# Editing a nanobody against a single-stranded DNA-binding protein

The target is a single-stranded DNA-binding protein from the Terrabacteria group, and the binder is a 119-residue nanobody.

Target sequence: MLNRVVLIGRLTRDPELRYTPNGIAVASFTLAVNRPWLNQQGEREADFIPIVVWRKQAENCANYINKGSLVAVDGRMQVRTYETKEGQRRWVTEVVADSVRFLERRESSEPAQDFGAVGSEVEFSEEDLPF

Starting nanobody: QVQLQESGGGLVQAGGSLRLSCAASGITHRMGKAAWYRQTPGKQRERIAIINALGNANYVDSVKGRFTISRDDAKNTMYLQMNSLIPEDTAVYYCNLLAVSNGRFQYFWGRGTQVTVSS

The site centers on a helical stretch of the target that includes Glu59, Ala62, Asn63 and Tyr64. All three of the nanobody's binding loops, or CDRs, reach it. In CDR1, Lys33 hydrogen-bonds to the target backbone. In CDR2, Asn52, Ala53 and Leu54 gather around Tyr64. In CDR3, Leu98 and Phe105 rest against the helix, while Arg104 meets the target's Tyr19 on a nearby strand.

Residues are numbered sequentially along each chain, not by an antibody scheme. All structures and binding effects here come from computation rather than measurement. Each variant builds on the running best, initially the starting nanobody.

## 1. L54K

The predicted effect of L54K on binding is strongly detrimental. Leu54 in CDR2 lies against the target's Tyr64, and with lysine there the nanobody has no reliable modelled placement. A long, charged side chain may be a poor partner for the ring in this setting.

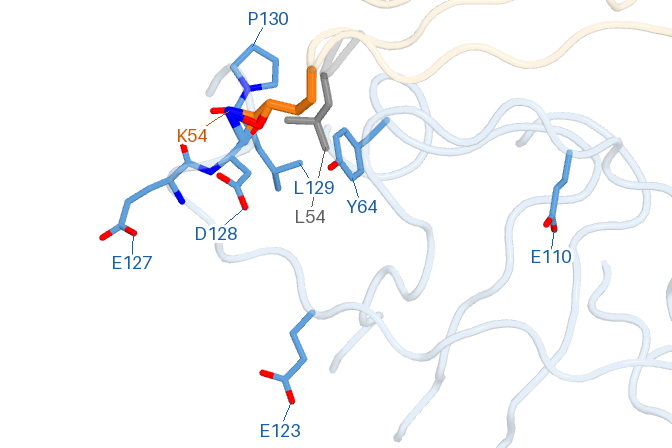
L54K near target Tyr64 and Asp128, with the old side chain gray, the new one orange and target residues blue. These views use one predicted model apiece and draw its polar contacts as dashes; the description keeps to bonds found in a majority of the models.

## 2. L54R

Relative to the running best, the L54R variant sharply reduces predicted binding. Arginine replaces the same leucine contact with target Tyr64, and again no convincing complex emerges. Length, positive charge or both may be unwelcome here.

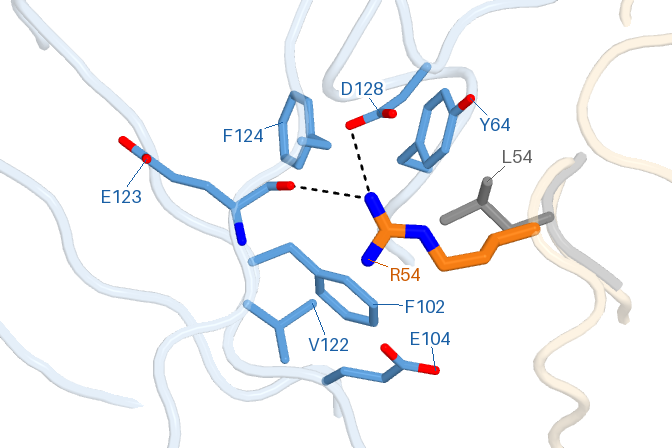
L54R with target residues including Tyr64, Phe102 and Glu104.

## 3. K33F

K33F greatly weakens the modelled association with the target. The binder's Lys33 hydrogen-bonds to the backbone of target Ala62 and Ile65, something a phenyl ring cannot do. Losing those bonds plausibly explains why this variant cannot be placed with confidence.

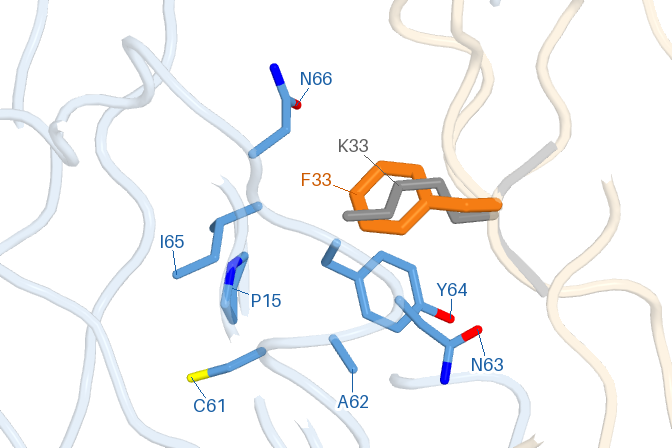
K33F laid onto the earlier pose, near target Ala62, Asn63, Ile65 and Asn66.

## 4. G32A/A53V

Our model suggests that G32A/A53V severely hinders recognition of the target. The binder's Gly32 only grazes target Asn63, while Ala53 makes a backbone-to-backbone hydrogen bond with it and touches Tyr64. The variant has no dependable binding geometry. Extra bulk could crowd this close approach, but neither edit can be singled out.

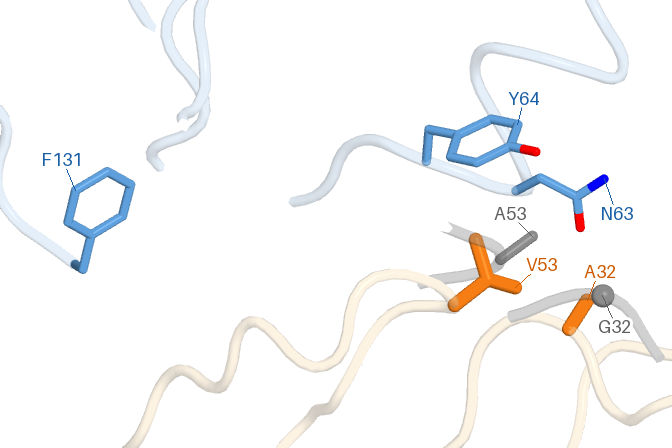
G32A and A53V with target Asn63, Tyr64 and Phe131.

## 5. L98S

The computed effect of L98S on binding is detrimental. Leu98 in CDR3 sits against target Ala62 and Asn63. Serine hydrogen-bonds to Asn63 instead, the nanobody shifts, and its Asn52 gains a bond to target Asn66. The new bonds apparently fail to repay the lost packing, and the starting design remains the running best.

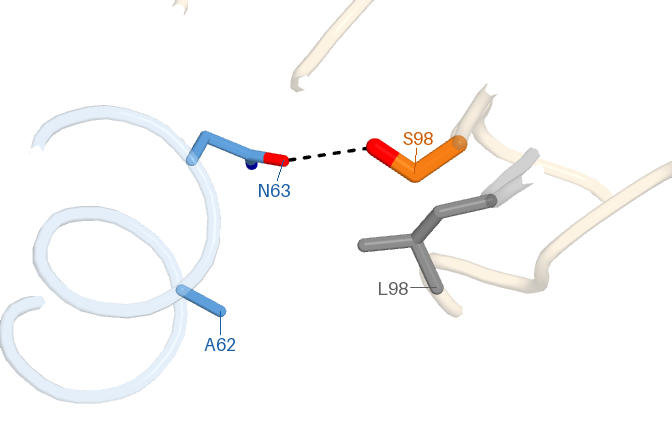
L98S beside target Ala62 and Asn63.

## 6. L54S

What the L54S variant does to predicted binding is improve it. Serine still touches target Tyr64, and in the adjusted pose the binder's Lys33 gains a hydrogen bond to target Asn66. Being smaller than leucine, lysine or arginine, serine may let the loop settle more comfortably. L54S is carried forward.

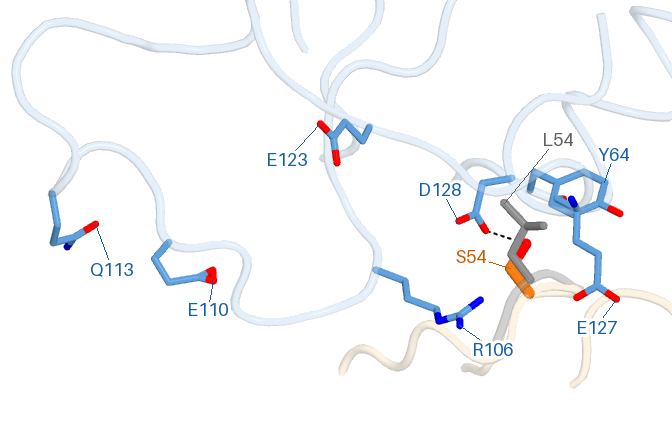
L54S with target residues including Tyr64, Arg106 and Asp128.

## 7. H29D/S54L

Relative to the running best, H29D/S54L weakens the predicted association. Position 29 in CDR1 makes no lasting target contact as either residue. The restored Leu54 touches target Tyr64 and Asp128. Undoing the previous gain is the simplest explanation, although Asp29 could contribute indirectly.

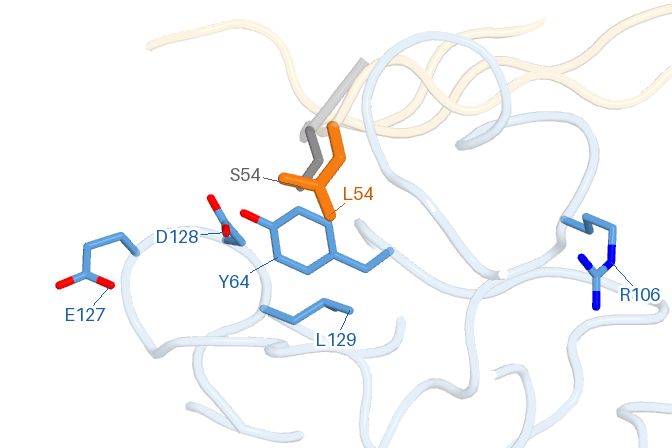
S54L near target Tyr64, Arg106 and Asp128.

## 8. A53F

Our model suggests that A53F greatly hinders recognition. The binder's Ala53 lies close enough to the target to bond with the Asn63 backbone and touch Tyr64. With phenylalanine, no trustworthy pose is found, perhaps because a large, rigid ring does not fit there.

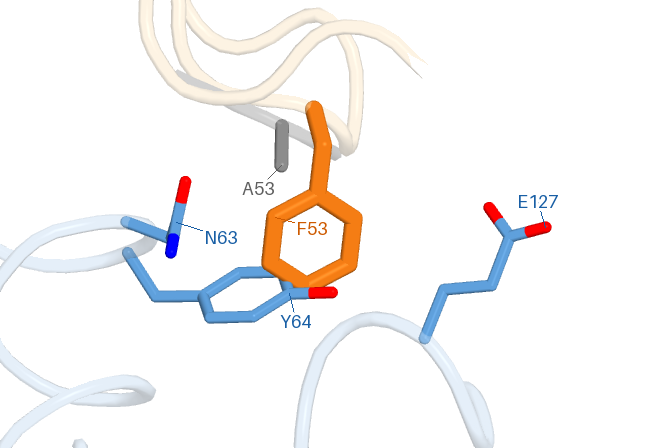
A53F laid onto the earlier pose, with target Asn63, Tyr64 and Glu127.

## 9. F105W

The predicted effect of F105W on binding is favorable. Like phenylalanine, tryptophan at this CDR3 position lies against target Glu59 and Asn63 and keeps a backbone hydrogen bond to Tyr19. Its larger ring also reaches target Leu17. That added hydrophobic contact probably drives the gain, even though the pose moves and the binder's Lys33 loses its bond to Asn66. F105W joins L54S in the running best.

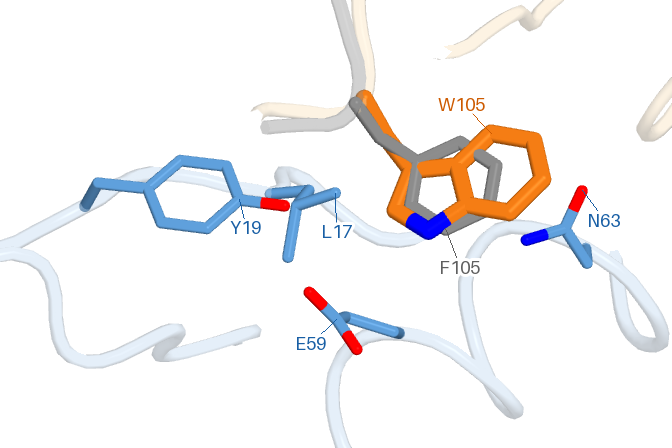
F105W among target Leu17, Tyr19, Glu59 and Asn63.

## 10. A53R/L98F

Compared with the running best, the A53R/L98F variant reduces computed binding. The binder's Phe98 keeps leucine's contacts and adds target Leu17. Arg53 still touches target Asn63 and Tyr64 but lacks alanine's backbone hydrogen bond, and the repositioned nanobody loses the bond from Lys33 to target Ile65. Two larger residues may together disturb the fit along the helix.

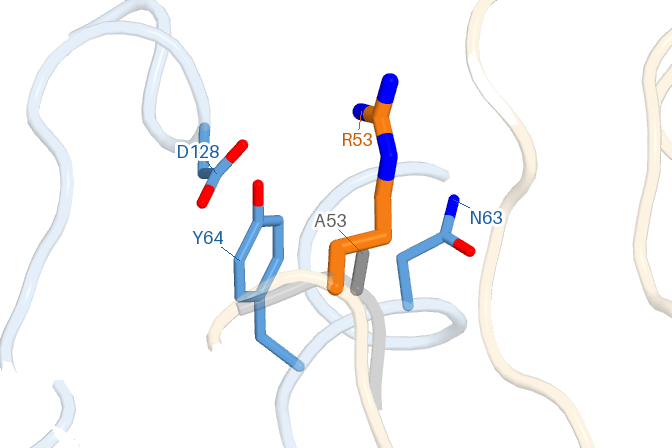
A53R near target Asn63, Tyr64 and Asp128, with the old binder laid onto the new pose.

## 11. Y59N/W105L

Y59N/W105L sharply weakens the modelled association relative to the running best. The binder's Tyr59, in CDR2, merely brushes target Ser109, whereas Trp105 spans Leu17, Glu59 and Asn63. The variant yields no credible complex. Removing the broad tryptophan ring is the likelier cause, though the edits are not tested separately.

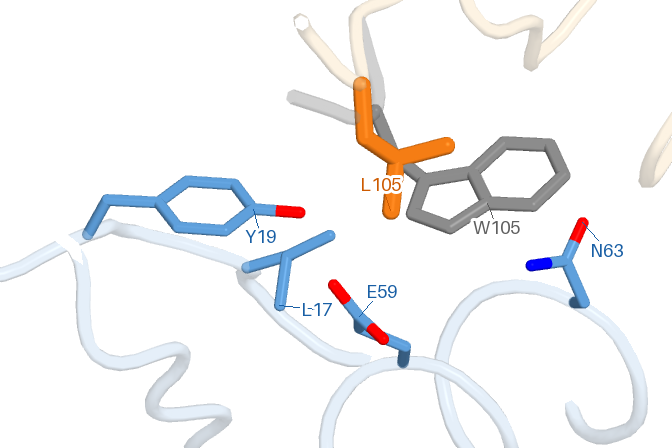
W105L laid onto the earlier pose, with target Leu17, Tyr19, Glu59 and Asn63.

## 12. A53I/L98M

Our model suggests that A53I/L98M does not appreciably affect recognition. The pose shifts, but the binder's Ile53 preserves alanine's backbone bond and its packing against target Asn63 and Tyr64. Met98 touches target Ala62 but no longer Asn63. Position 53 can evidently accept some bulk, at least in this pairing. Neither edit is kept.

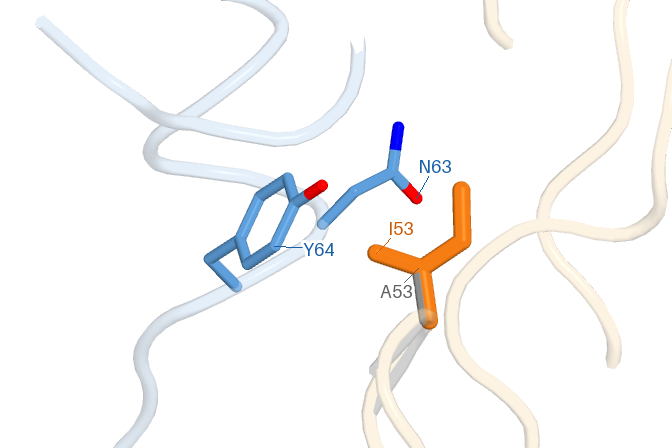
A53I beside target Asn63 and Tyr64, with the old binder laid onto the new pose.

## 13. G55N

The computed effect of G55N on binding is neutral. Neither residue at this CDR2 position holds a steady contact with the target, which fits the result. The nanobody moves and its Ala53 stops packing against target Asn63, at no apparent net cost. Gly55 stays.

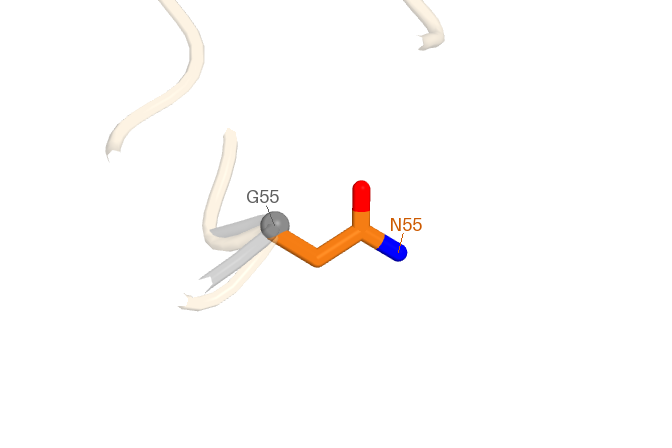
G55N with the old binder laid onto the new pose and no target residue close enough to draw.

## 14. A53P/N56I

What the A53P/N56I variant does to modelled binding is improve it. In CDR2, Pro53 keeps contact with target Asn63 and Tyr64 but gives up the backbone hydrogen bond, as expected of a residue with no backbone NH. Binder position 56 trades a hydrogen bond to target Arg105 for packing against target Glu104, and the pose adjusts.

Proline may stiffen the loop, and isoleucine may suit the nonpolar stem of the glutamate, but the credit cannot be divided. Both edits enter the running best.

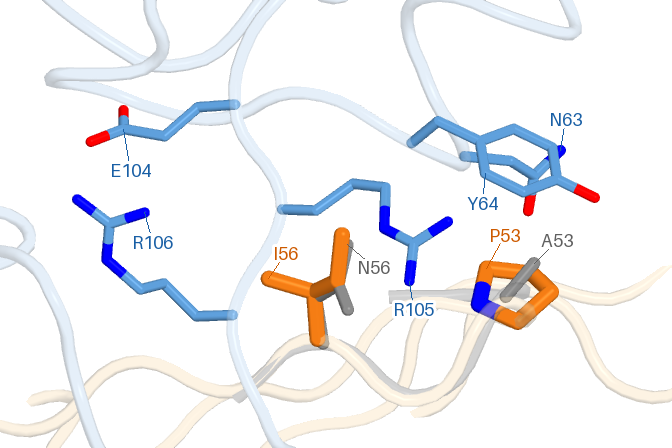
A53P and N56I near target Asn63, Tyr64, Glu104 and Arg105, with the old binder laid onto the new pose.

## 15. W105R

Relative to the running best, W105R weakens the predicted association. The binder's new arginine keeps the backbone bond to target Tyr19 and forms a salt bridge with Glu59, while Lys33 gains contact with target Ala62 as the pose changes. Tryptophan's packing against Leu17 and Asn63 disappears, however. Broad coverage seems worth more here than a charge pair.

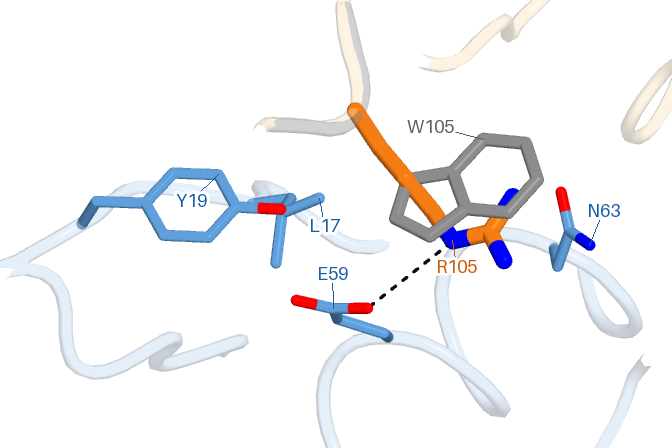
W105R among target Leu17, Tyr19, Glu59 and Asn63, with the old binder laid onto the new pose.

## 16. I56L

Our model suggests that I56L leaves recognition essentially unchanged. Despite a shift in pose, leucine rests against target Glu104 as isoleucine does, so the exact branching seems unimportant. The binder retains Ile56.

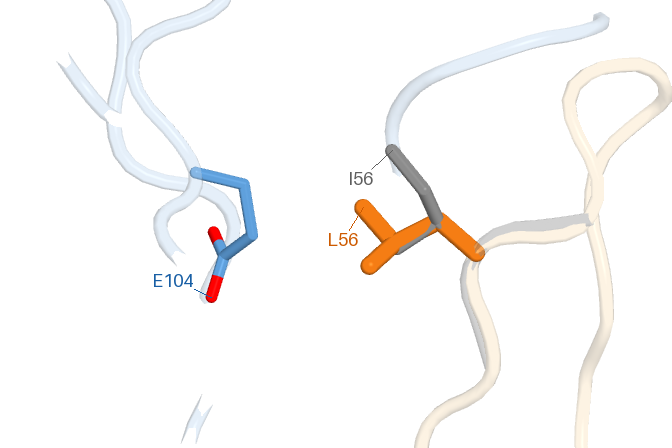
I56L beside target Glu104, with the old binder laid onto the new pose.

## 17. I51L/P53E

The predicted effect of I51L/P53E on binding is strongly detrimental. Position 51 in CDR2 has no persistent target contact before or after. In an altered pose, the binder's Glu53 still touches target Asn63 and Tyr64 and even adds a hydrogen bond to Tyr64, so the contacts do not explain the drop. A partly buried charge, a looser loop or changed internal packing could each contribute.

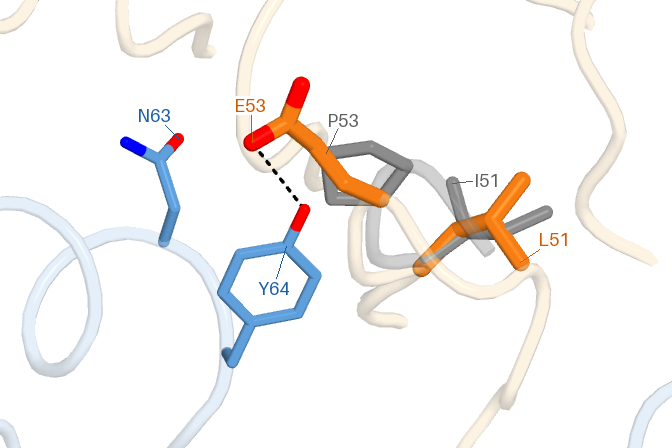
I51L and P53E with target Asn63 and Tyr64, and the old binder laid onto the new pose.

## The best design

The overall best carries A53P/L54S/N56I/F105W. It is predicted to bind far better than the starting nanobody, and its interface is modelled with confidence.

Final sequence: QVQLQESGGGLVQAGGSLRLSCAASGITHRMGKAAWYRQTPGKQRERIAIINPSGIANYVDSVKGRFTISRDDAKNTMYLQMNSLIPEDTAVYYCNLLAVSNGRWQYFWGRGTQVTVSS

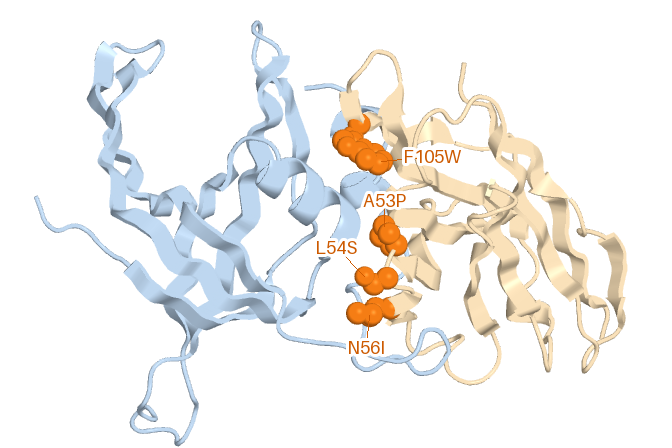
The final complex, with the target pale blue, the binder pale orange and the side chains that differ from the start as orange spheres.

## What this target wants from a binder

The predictions favor a binder that hydrogen-bonds to the target backbone from Ala62 to Ile65 and covers the neighboring surface with nonpolar side chains. The binder's Lys33 and Asn52 supply those bonds, and Lys33 also bonds to target Asn66 in the final model. In CDR3, the preference is for an aliphatic residue such as leucine at 98 and for tryptophan at 105, which reaches from the helix to target Leu17.

In CDR2, the predictions favor a small serine at 54, and proline at 53 together with isoleucine or leucine at 56. Other binder contacts appear in both the starting and final models but are never probed by an edit: framework Arg47 forms a salt bridge with target Asp14, Ile50 meets Asn66, and Arg104 meets Tyr19.

The edits to avoid, by these predictions, are long, positively charged residues at binder position 54, phenylalanine at 33 or 53, and trading the packing at 98 or 105 for a hydrogen bond or salt bridge. Charged residues at 53 are also suspect, although they appear only in paired edits.